# Reshaping a minibinder against molybdopterin synthase

The starting design is a 94-residue minibinder that lays three strands, a helix and nearby loops against its target, the molybdopterin synthase catalytic subunit from Pseudomonadota. All structures and binding effects described here are predicted by computation, not measured.

Target sequence: MLTVRVEIDDFNQGQEIAALQKKRTDIGAIVTFTGTVRDMTGTLTSLTLEHYPGMTKRELERIGQDAITRWNLLGCTIIHRYGTLKPGENIVLVITTAPHRGDAFKAAEYIMDYLKTSAPFWKKETTKTDSTWVDAKDTDDQAKDRWS

Starting design: GKKILNFAVLVKIKKERPPFELIKVDEDGEKGEPIEEPEEFYKNGRAIGFKDLPKELQEKYRAIAKKLVEEYVKNNPDVSLKKVSSIKFYVFEE

This is the structural model for those sequences.
Amino acid sequence: MLTVRVEIDDFNQGQEIAALQKKRTDIGAIVTFTGTVRDMTGTLTSLTLEHYPGMTKRELERIGQDAITRWNLLGCTIIHRYGTLKPGENIVLVITTAPHRGDAFKAAEYIMDYLKTSAPFWKKETTKTDSTWVDAKDTDDQAKDRWS
Amino acid sequence: GKKILNFAVLVKIKKERPPFELIKVDEDGEKGEPIEEPEEFYKNGRAIGFKDLPKELQEKYRAIAKKLVEEYVKNNPDVSLKKVSSIKFYVFEE
């Protein structure tokens, strides 16, 4: 089962985990990743994420389905927010479920590496004095290439 | 009949809002008609991984993206090619 949402509203990871387990007992592993707005210096006022409506969701569906196929997942949920977020707020939720933990971990890492490097999001960091569009890091691109 | 492959290009430029372009091309890399209703295209299209395309087609798409970047820099004199940090491709089959 694949669920992909690209939305402004926050999510509740407990509710999303419960939805994947409903009426089944064949899940031996659940891997959950939540990305949040990080502020290491105390100077960040907000993080603004933009994307291309429709296309972004289709691309995430492709990646999620590829992960399901590669690792025989029982379930996969990808929820990515957009709009203006404050420090500490949720950005992204990835949940993978499988009979065994190895596949669930690998699939979650694969999805996150792809989201960091390839998903069609672009983000602006805003402080009291400045706003700057953020570049992807070289190390994130190298991590994605491991799955080629 | 050739399949119509549309691709979008996200050009990441240091400290700039990245330009994003939708381009209609066929599977040989030849340009087609402009995309008039892109939401309808995505509703019915199938996403394809750029790295899953034949290498020859990948090279053609990179060449098209290079021309787009050069035109963007020409039209935005405060931007240089040195500020381009990455180019991302999103490919859809009609």

The binder's Phe20, Leu22, Tyr42, Tyr90 and Phe92 gather around target Tyr52 and Met55. Its Leu10 and Pro18 rest on target Trp122, while its Arg17 forms a salt bridge with target Glu50. The backbone at binder positions 42, 43 and 45 hydrogen-bonds to target Arg58. Below, residues belong to the binder unless marked as the target's.

## Step 1

What happens with Leu22Val/Gly45Asn/Ala47Tyr, in the second strand and a loop? Computed binding goes down sharply, and the starting design remains the running best.

Leu22 originally covers target Tyr52, Gly45 bonds to target Arg58, and Ala47 sits against target Arg62. The variant cannot be placed reliably. Larger loop residues may crowd the target helix, though shortening Leu22 could also matter.

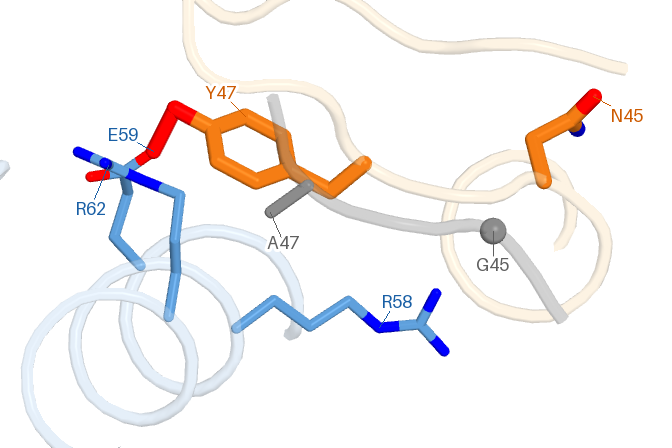
Ala47Tyr and Gly45Asn, with old side chains in gray and new ones in orange, beside target Arg58, Glu59 and Arg62 in blue. Throughout, dashed lines are the polar contacts of just the one model drawn; only those that persist from model to model count as bonds in the text.

## Step 2

How does the loop after the first strand take Glu16Leu/Pro18Tyr? The modelled interaction gets weaker, so both replacements are dropped.

Glu16 only grazes target Trp133, whereas Pro18 lies against target Trp122. Neither new residue holds a contact. Proline rings fit well on aromatic faces, making that lost pairing the likelier cost.

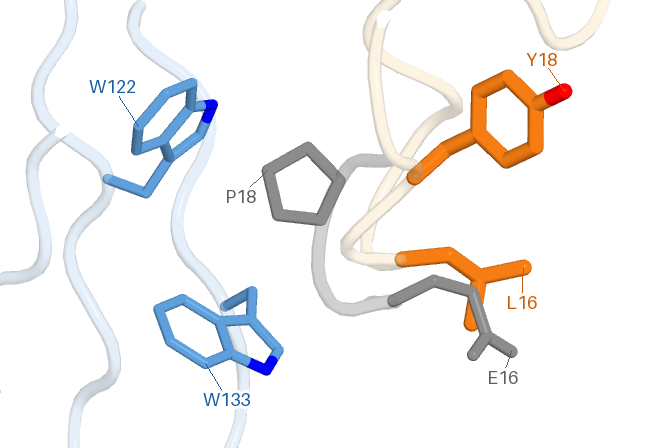
Pro18Tyr and Glu16Leu near target Trp122 and Trp133.

## Step 3

What does Ala8Ser/Phe20Leu/Ala47Thr do? The modelled interaction gets much weaker, and the starting design stays.

Beforehand, Ala8 brushes target Met55, Phe20 covers target Tyr52 and Met55, and Ala47 meets target Arg62. Afterward, no dependable arrangement emerges. The new hydroxyl groups may be awkward to bury, but their effect cannot be separated from losing the ring.

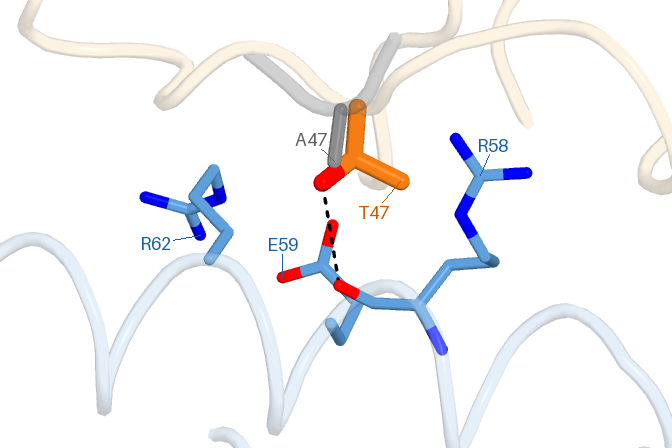
Ala47Thr beside target Arg58, Glu59 and Arg62.

## Step 4

How does the design fare with two new isoleucines, Phe20Ile/Val84Ile? Computed binding goes up, making this the running best.

On the second strand, Ile20 meets target Tyr52 and Met55 just as phenylalanine does. Loop position 84 has no lasting contact either way. Isoleucine favors strands and may fit this hydrophobic patch better, but the contacts do not explain the gain or assign it to either replacement.

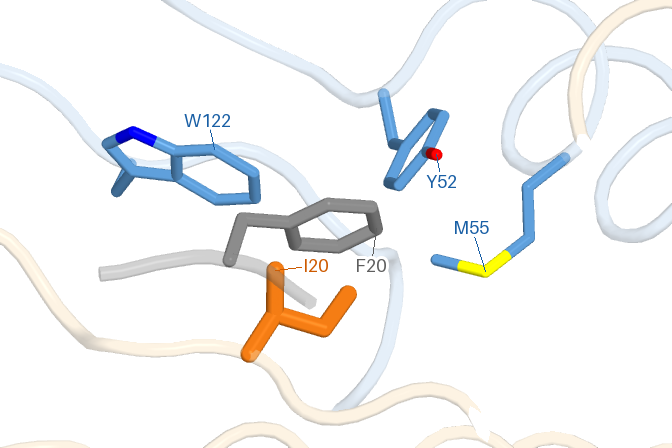
Phe20Ile with target Tyr52, Met55 and Trp122.

## Step 5

What follows from trimming two loop residues with Glu16Gly/Arg17Ala? Computed binding goes far down, and the pair is discarded.

The variant has no trustworthy placement. Glu16 hardly reaches target Trp133, but Arg17 both lies against that ring and pairs with target Glu50. Alanine lacks the reach and the charge, so losing arginine is the probable cause.

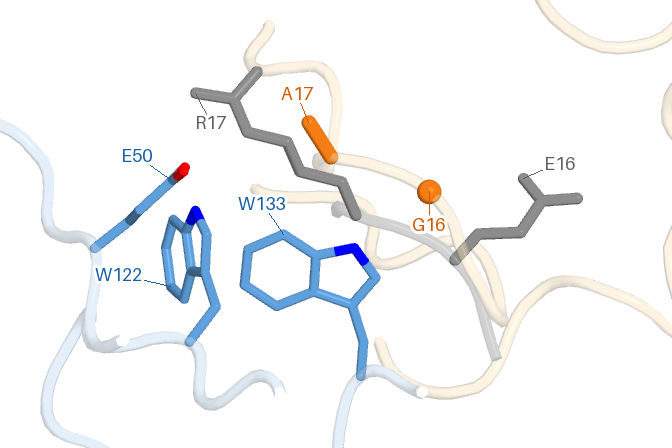
Arg17Ala and Glu16Gly near target Glu50, Trp122 and Trp133.

## Step 6

Where does Lys14Met/Lys66Gln/Ser86Phe lead? The modelled interaction gets far weaker, leaving the running best unchanged.

Of the original residues, only loop residue Lys14 makes a consistent contact, with target Asp135. The variant's position is uncertain. Removing positive charge near that aspartate or adding bulk to the third strand could be responsible.

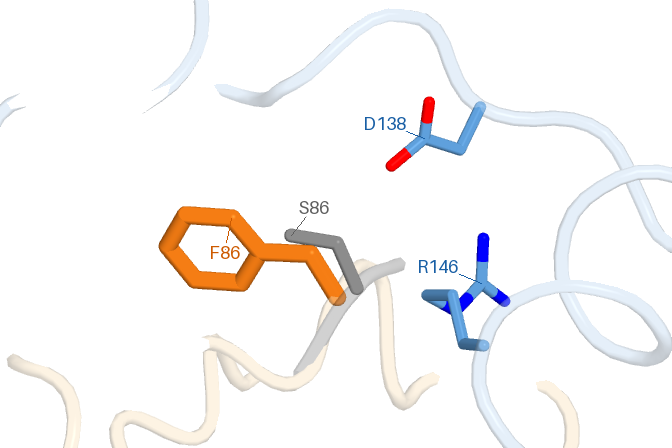
Ser86Phe, laid onto the earlier design's pose, near target Asp138 and Arg146.

## Step 7

How do the first two strands respond to Ala8Glu/Leu22Pro? Computed binding goes down steeply, and neither replacement is kept.

No convincing complex forms in the model. Glutamate brings charge to a position bordering hydrophobic target Met55. Proline replaces the leucine covering target Tyr52 and removes a backbone hydrogen-bond donor, which may distort the strand.

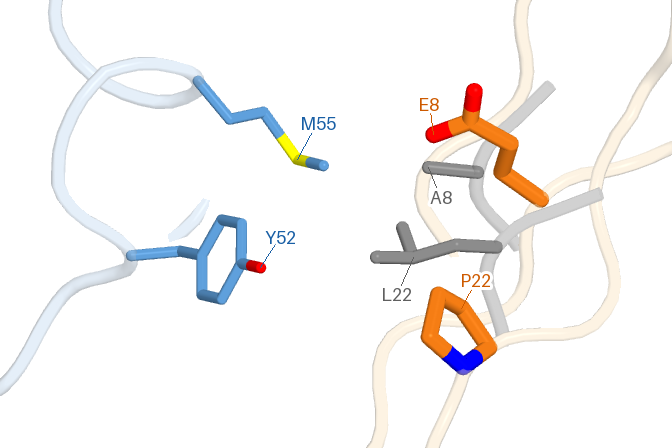
Leu22Pro and Ala8Glu beside target Tyr52 and Met55.

## Step 8

What is the effect of Phe7Leu/Pro18Arg/Ser86Lys? The modelled interaction gets much weaker, so the step 4 design stands.

Arg18 retains proline's contact with target Trp122 and adds a salt bridge to target Glu50. Position 86, previously unengaged, now pairs with target Asp141, while position 7 stays off the interface. These contacts do not explain the loss: extra salt bridges need not improve predicted binding.

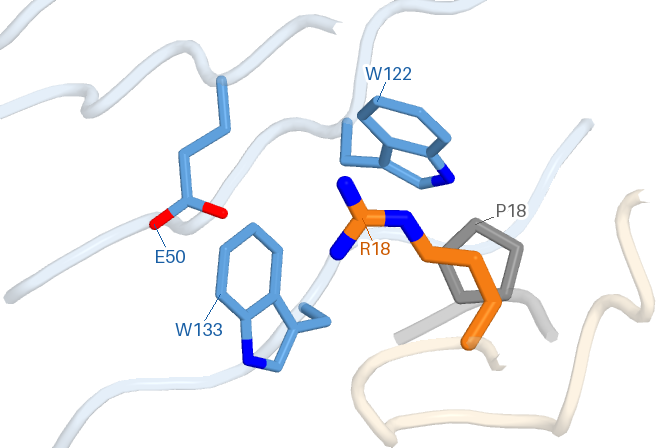
Pro18Arg with target Glu50, Trp122 and Trp133.

## Step 9

What comes of Lys12Tyr/Lys15Gly/Tyr42Phe? The modelled interaction gets stronger, and all three join the running best.

On the first strand, Lys12 only skims target Thr117. Tyr12 instead hydrogen-bonds to the backbone of target Phe121 and touches target Trp122 and Ala136, while Leu10 gains target Pro120. Gly15 gives up contact with target Thr132 and a backbone hydrogen bond to target Asp135. In the first helix, Phe42 preserves tyrosine's contacts. Tyr12 is a plausible source of the gain, though it is not tested alone.

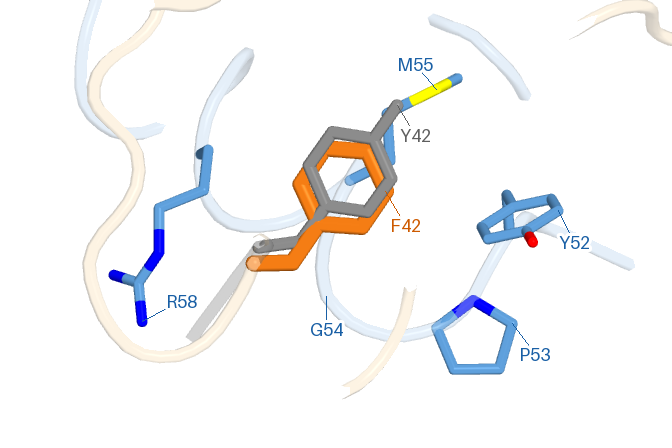
Tyr42Phe beside target Tyr52, Pro53, Gly54, Met55 and Arg58.

## Step 10

How does Tyr12Asn/Ile20Leu/Val69Leu compare? Computed binding goes down, and the variant is set aside.

Asn12 loses all of tyrosine's contacts, while Leu20 still meets target Tyr52 and Met55. In the second helix, Val69 touches target Trp147 but Leu69 does not, and Lys66 and Ile87 also leave that ring. Losses at either site could account for the result.

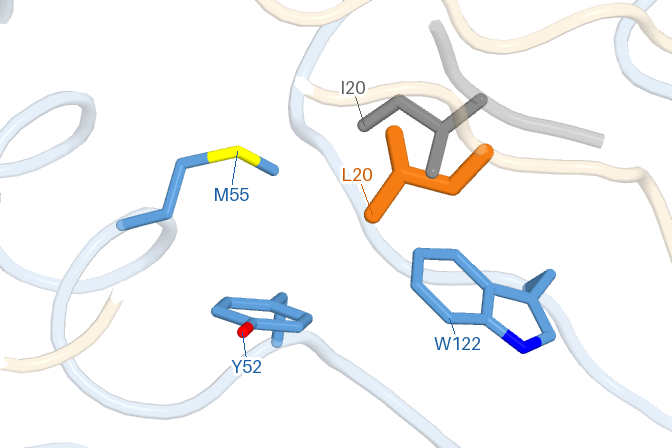
Ile20Leu with target Tyr52, Met55 and Trp122.

## Step 11

What changes with the binder replacements Arg62Phe/Lys88Arg? The modelled interaction gets weaker, so the step 9 design remains.

In the second helix, Phe62 removes a positive charge near target Arg146 and rests on that residue and target Trp147. Binder Glu59 also gains a salt bridge to target Arg146. Arg88 keeps the hydrogen bond to target Thr117 and reaches target Ser118 and Ala119, but lacks lysine's salt bridge to target Asp138. That loss may matter, although the contacts give no clear explanation.

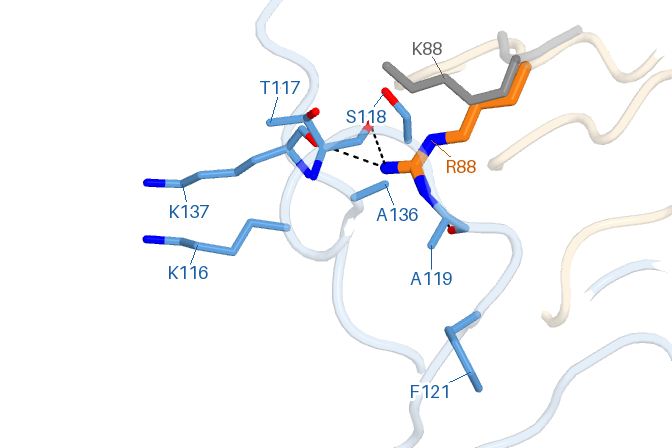
Lys88Arg near target residues including Thr117, Ser118 and Ala119.

## Step 12

How do the loops take Lys14Asn/Pro18Val/Ala47Glu? Computed binding goes down greatly, and none is retained.

Lys14 and Pro18 normally meet target Asp135 and Trp122, while Ala47 nestles against target Arg58, Glu59 and Arg62. The variant finds no reliable fit. Despite the nearby arginines, glutamate may be too large or repel target Glu59, and the other replacements may contribute.

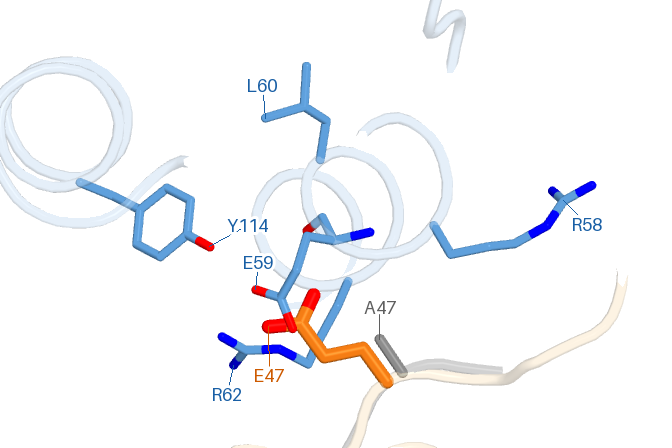
Ala47Glu, laid onto the earlier design's pose, with target Arg58, Glu59, Leu60, Arg62 and Tyr114.

## Step 13

What about Arg17Lys/Ala47Gly? The modelled interaction gets weaker, and the running best holds.

Lys17 preserves arginine's contacts with target Glu50 and Trp133. Gly47, lacking alanine's methyl group, only brushes target Glu59 and Arg62, and Tyr12 slips off target Trp122. Looser packing at position 47 is a reasonable inference, though lysine may also be an imperfect substitute.

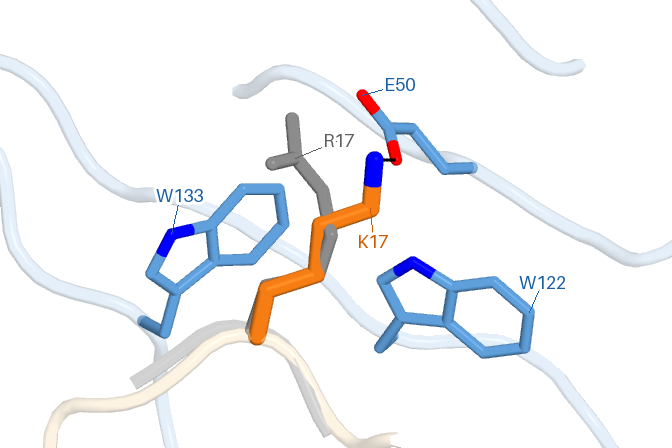
Arg17Lys beside target Glu50, Trp122 and Trp133.

## Step 14

Which way does Asn6Leu/Glu16Gly move things? Computed binding goes up, and this becomes the running best.

Position 6, on the first strand, stays off the interface, and position 16 still only grazes target Trp133. Some packing disappears, including Tyr12 against target Trp122, so the contacts do not explain the gain. Glycine's acceptance here does suggest that Arg17Ala drives the loss in step 5.

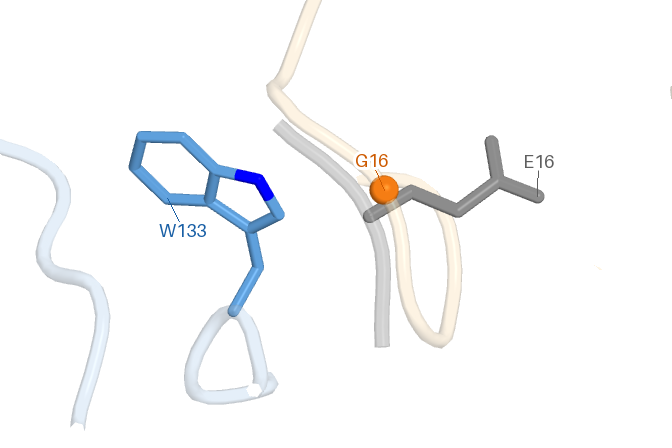
Glu16Gly near target Trp133.

## Step 15

How does the first helix respond to Phe42Tyr/Lys43Gln? Computed binding goes down, so both are dropped.

Both positions keep their backbone hydrogen bonds to target Arg58, and Ala47 regains contact with it. However, residue 42 and Leu22 both lose target Tyr52. Tyrosine at 42 does reach that ring in the starting design, so the loss may depend on Gln43 or other accumulated replacements.

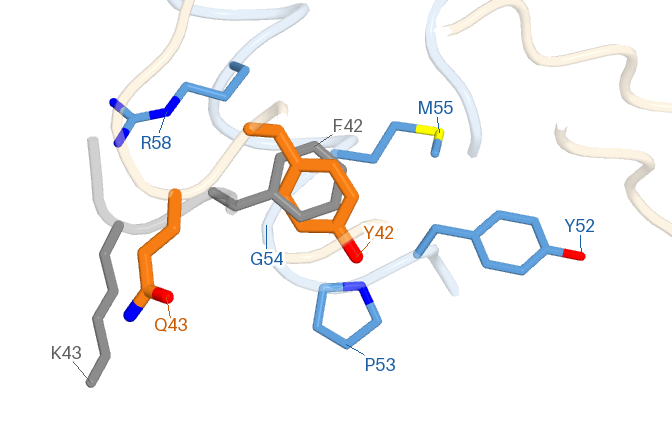
Phe42Tyr and Lys43Gln with target Tyr52, Pro53, Gly54, Met55 and Arg58.

## Step 16

What results from Tyr12Asp/Gly15Lys? The modelled interaction gets far weaker, and the pair is not carried forward.

Asp12 loses tyrosine's hydrogen bond to target Phe121 and finds no other partner. Lys15, like glycine, scarcely reaches target Trp133, while Tyr90 gains target Met55. As in step 10, a short polar residue at position 12 seems unable to span the gap, although losing the loop's glycine could also hurt.

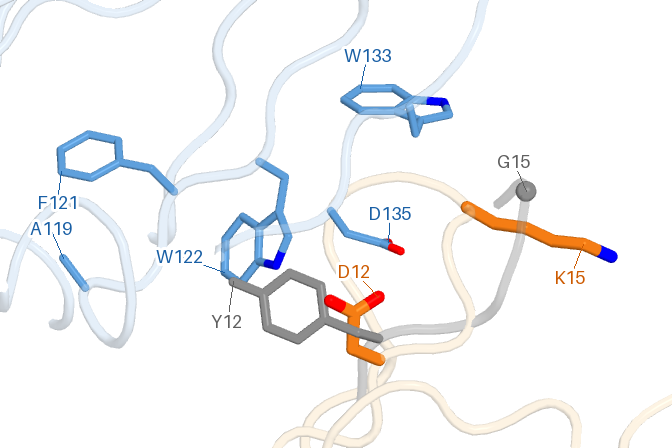
Tyr12Asp and Gly15Lys near target Ala119, Phe121, Trp122, Trp133 and Asp135.

## The resulting design

The overall best comes from step 14 and carries Asn6Leu/Lys12Tyr/Lys15Gly/Glu16Gly/Phe20Ile/Tyr42Phe/Val84Ile. Its modelled interaction is much stronger than the starting design's, and its interface is predicted with confidence.

Final sequence: GKKILLFAVLVYIKGGRPPIELIKVDEDGEKGEPIEEPEEFFKNGRAIGFKDLPKELQEKYRAIAKKLVEEYVKNNPDVSLKKISSIKFYVFEE

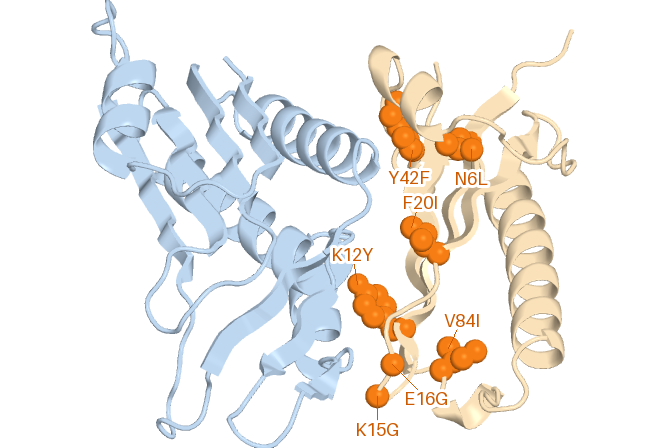
The whole final complex, with the target in pale blue, the binder in pale orange and side chains that differ from the start as orange spheres.

## What this target wants

The predictions favor a hydrophobic cover over target Tyr52 and Met55, supplied by Ile20, Leu22, Phe42 and Phe92. Beside it, the backbone at positions 42, 43 and 45 holds target Arg58, and a small alanine at 47 fits against target Arg62.

Around target Trp122 and Trp133, they favor nonpolar Leu10 and Pro18, with a long, positive Arg17 paired to target Glu50. Tyr12, Lys88 and Tyr90 have the reach to hydrogen-bond to the target backbone at Phe121, Thr117 and Ser118, respectively.

The predictions disfavor short polar residues at 12, alanine at 17, replacing Pro18 or Leu22, and anything larger or smaller than alanine among the residues tried at 47. Because every replacement comes with others, these preferences are inferences. Together they favor preserving close packing and backbone hydrogen bonds over simply adding salt bridges.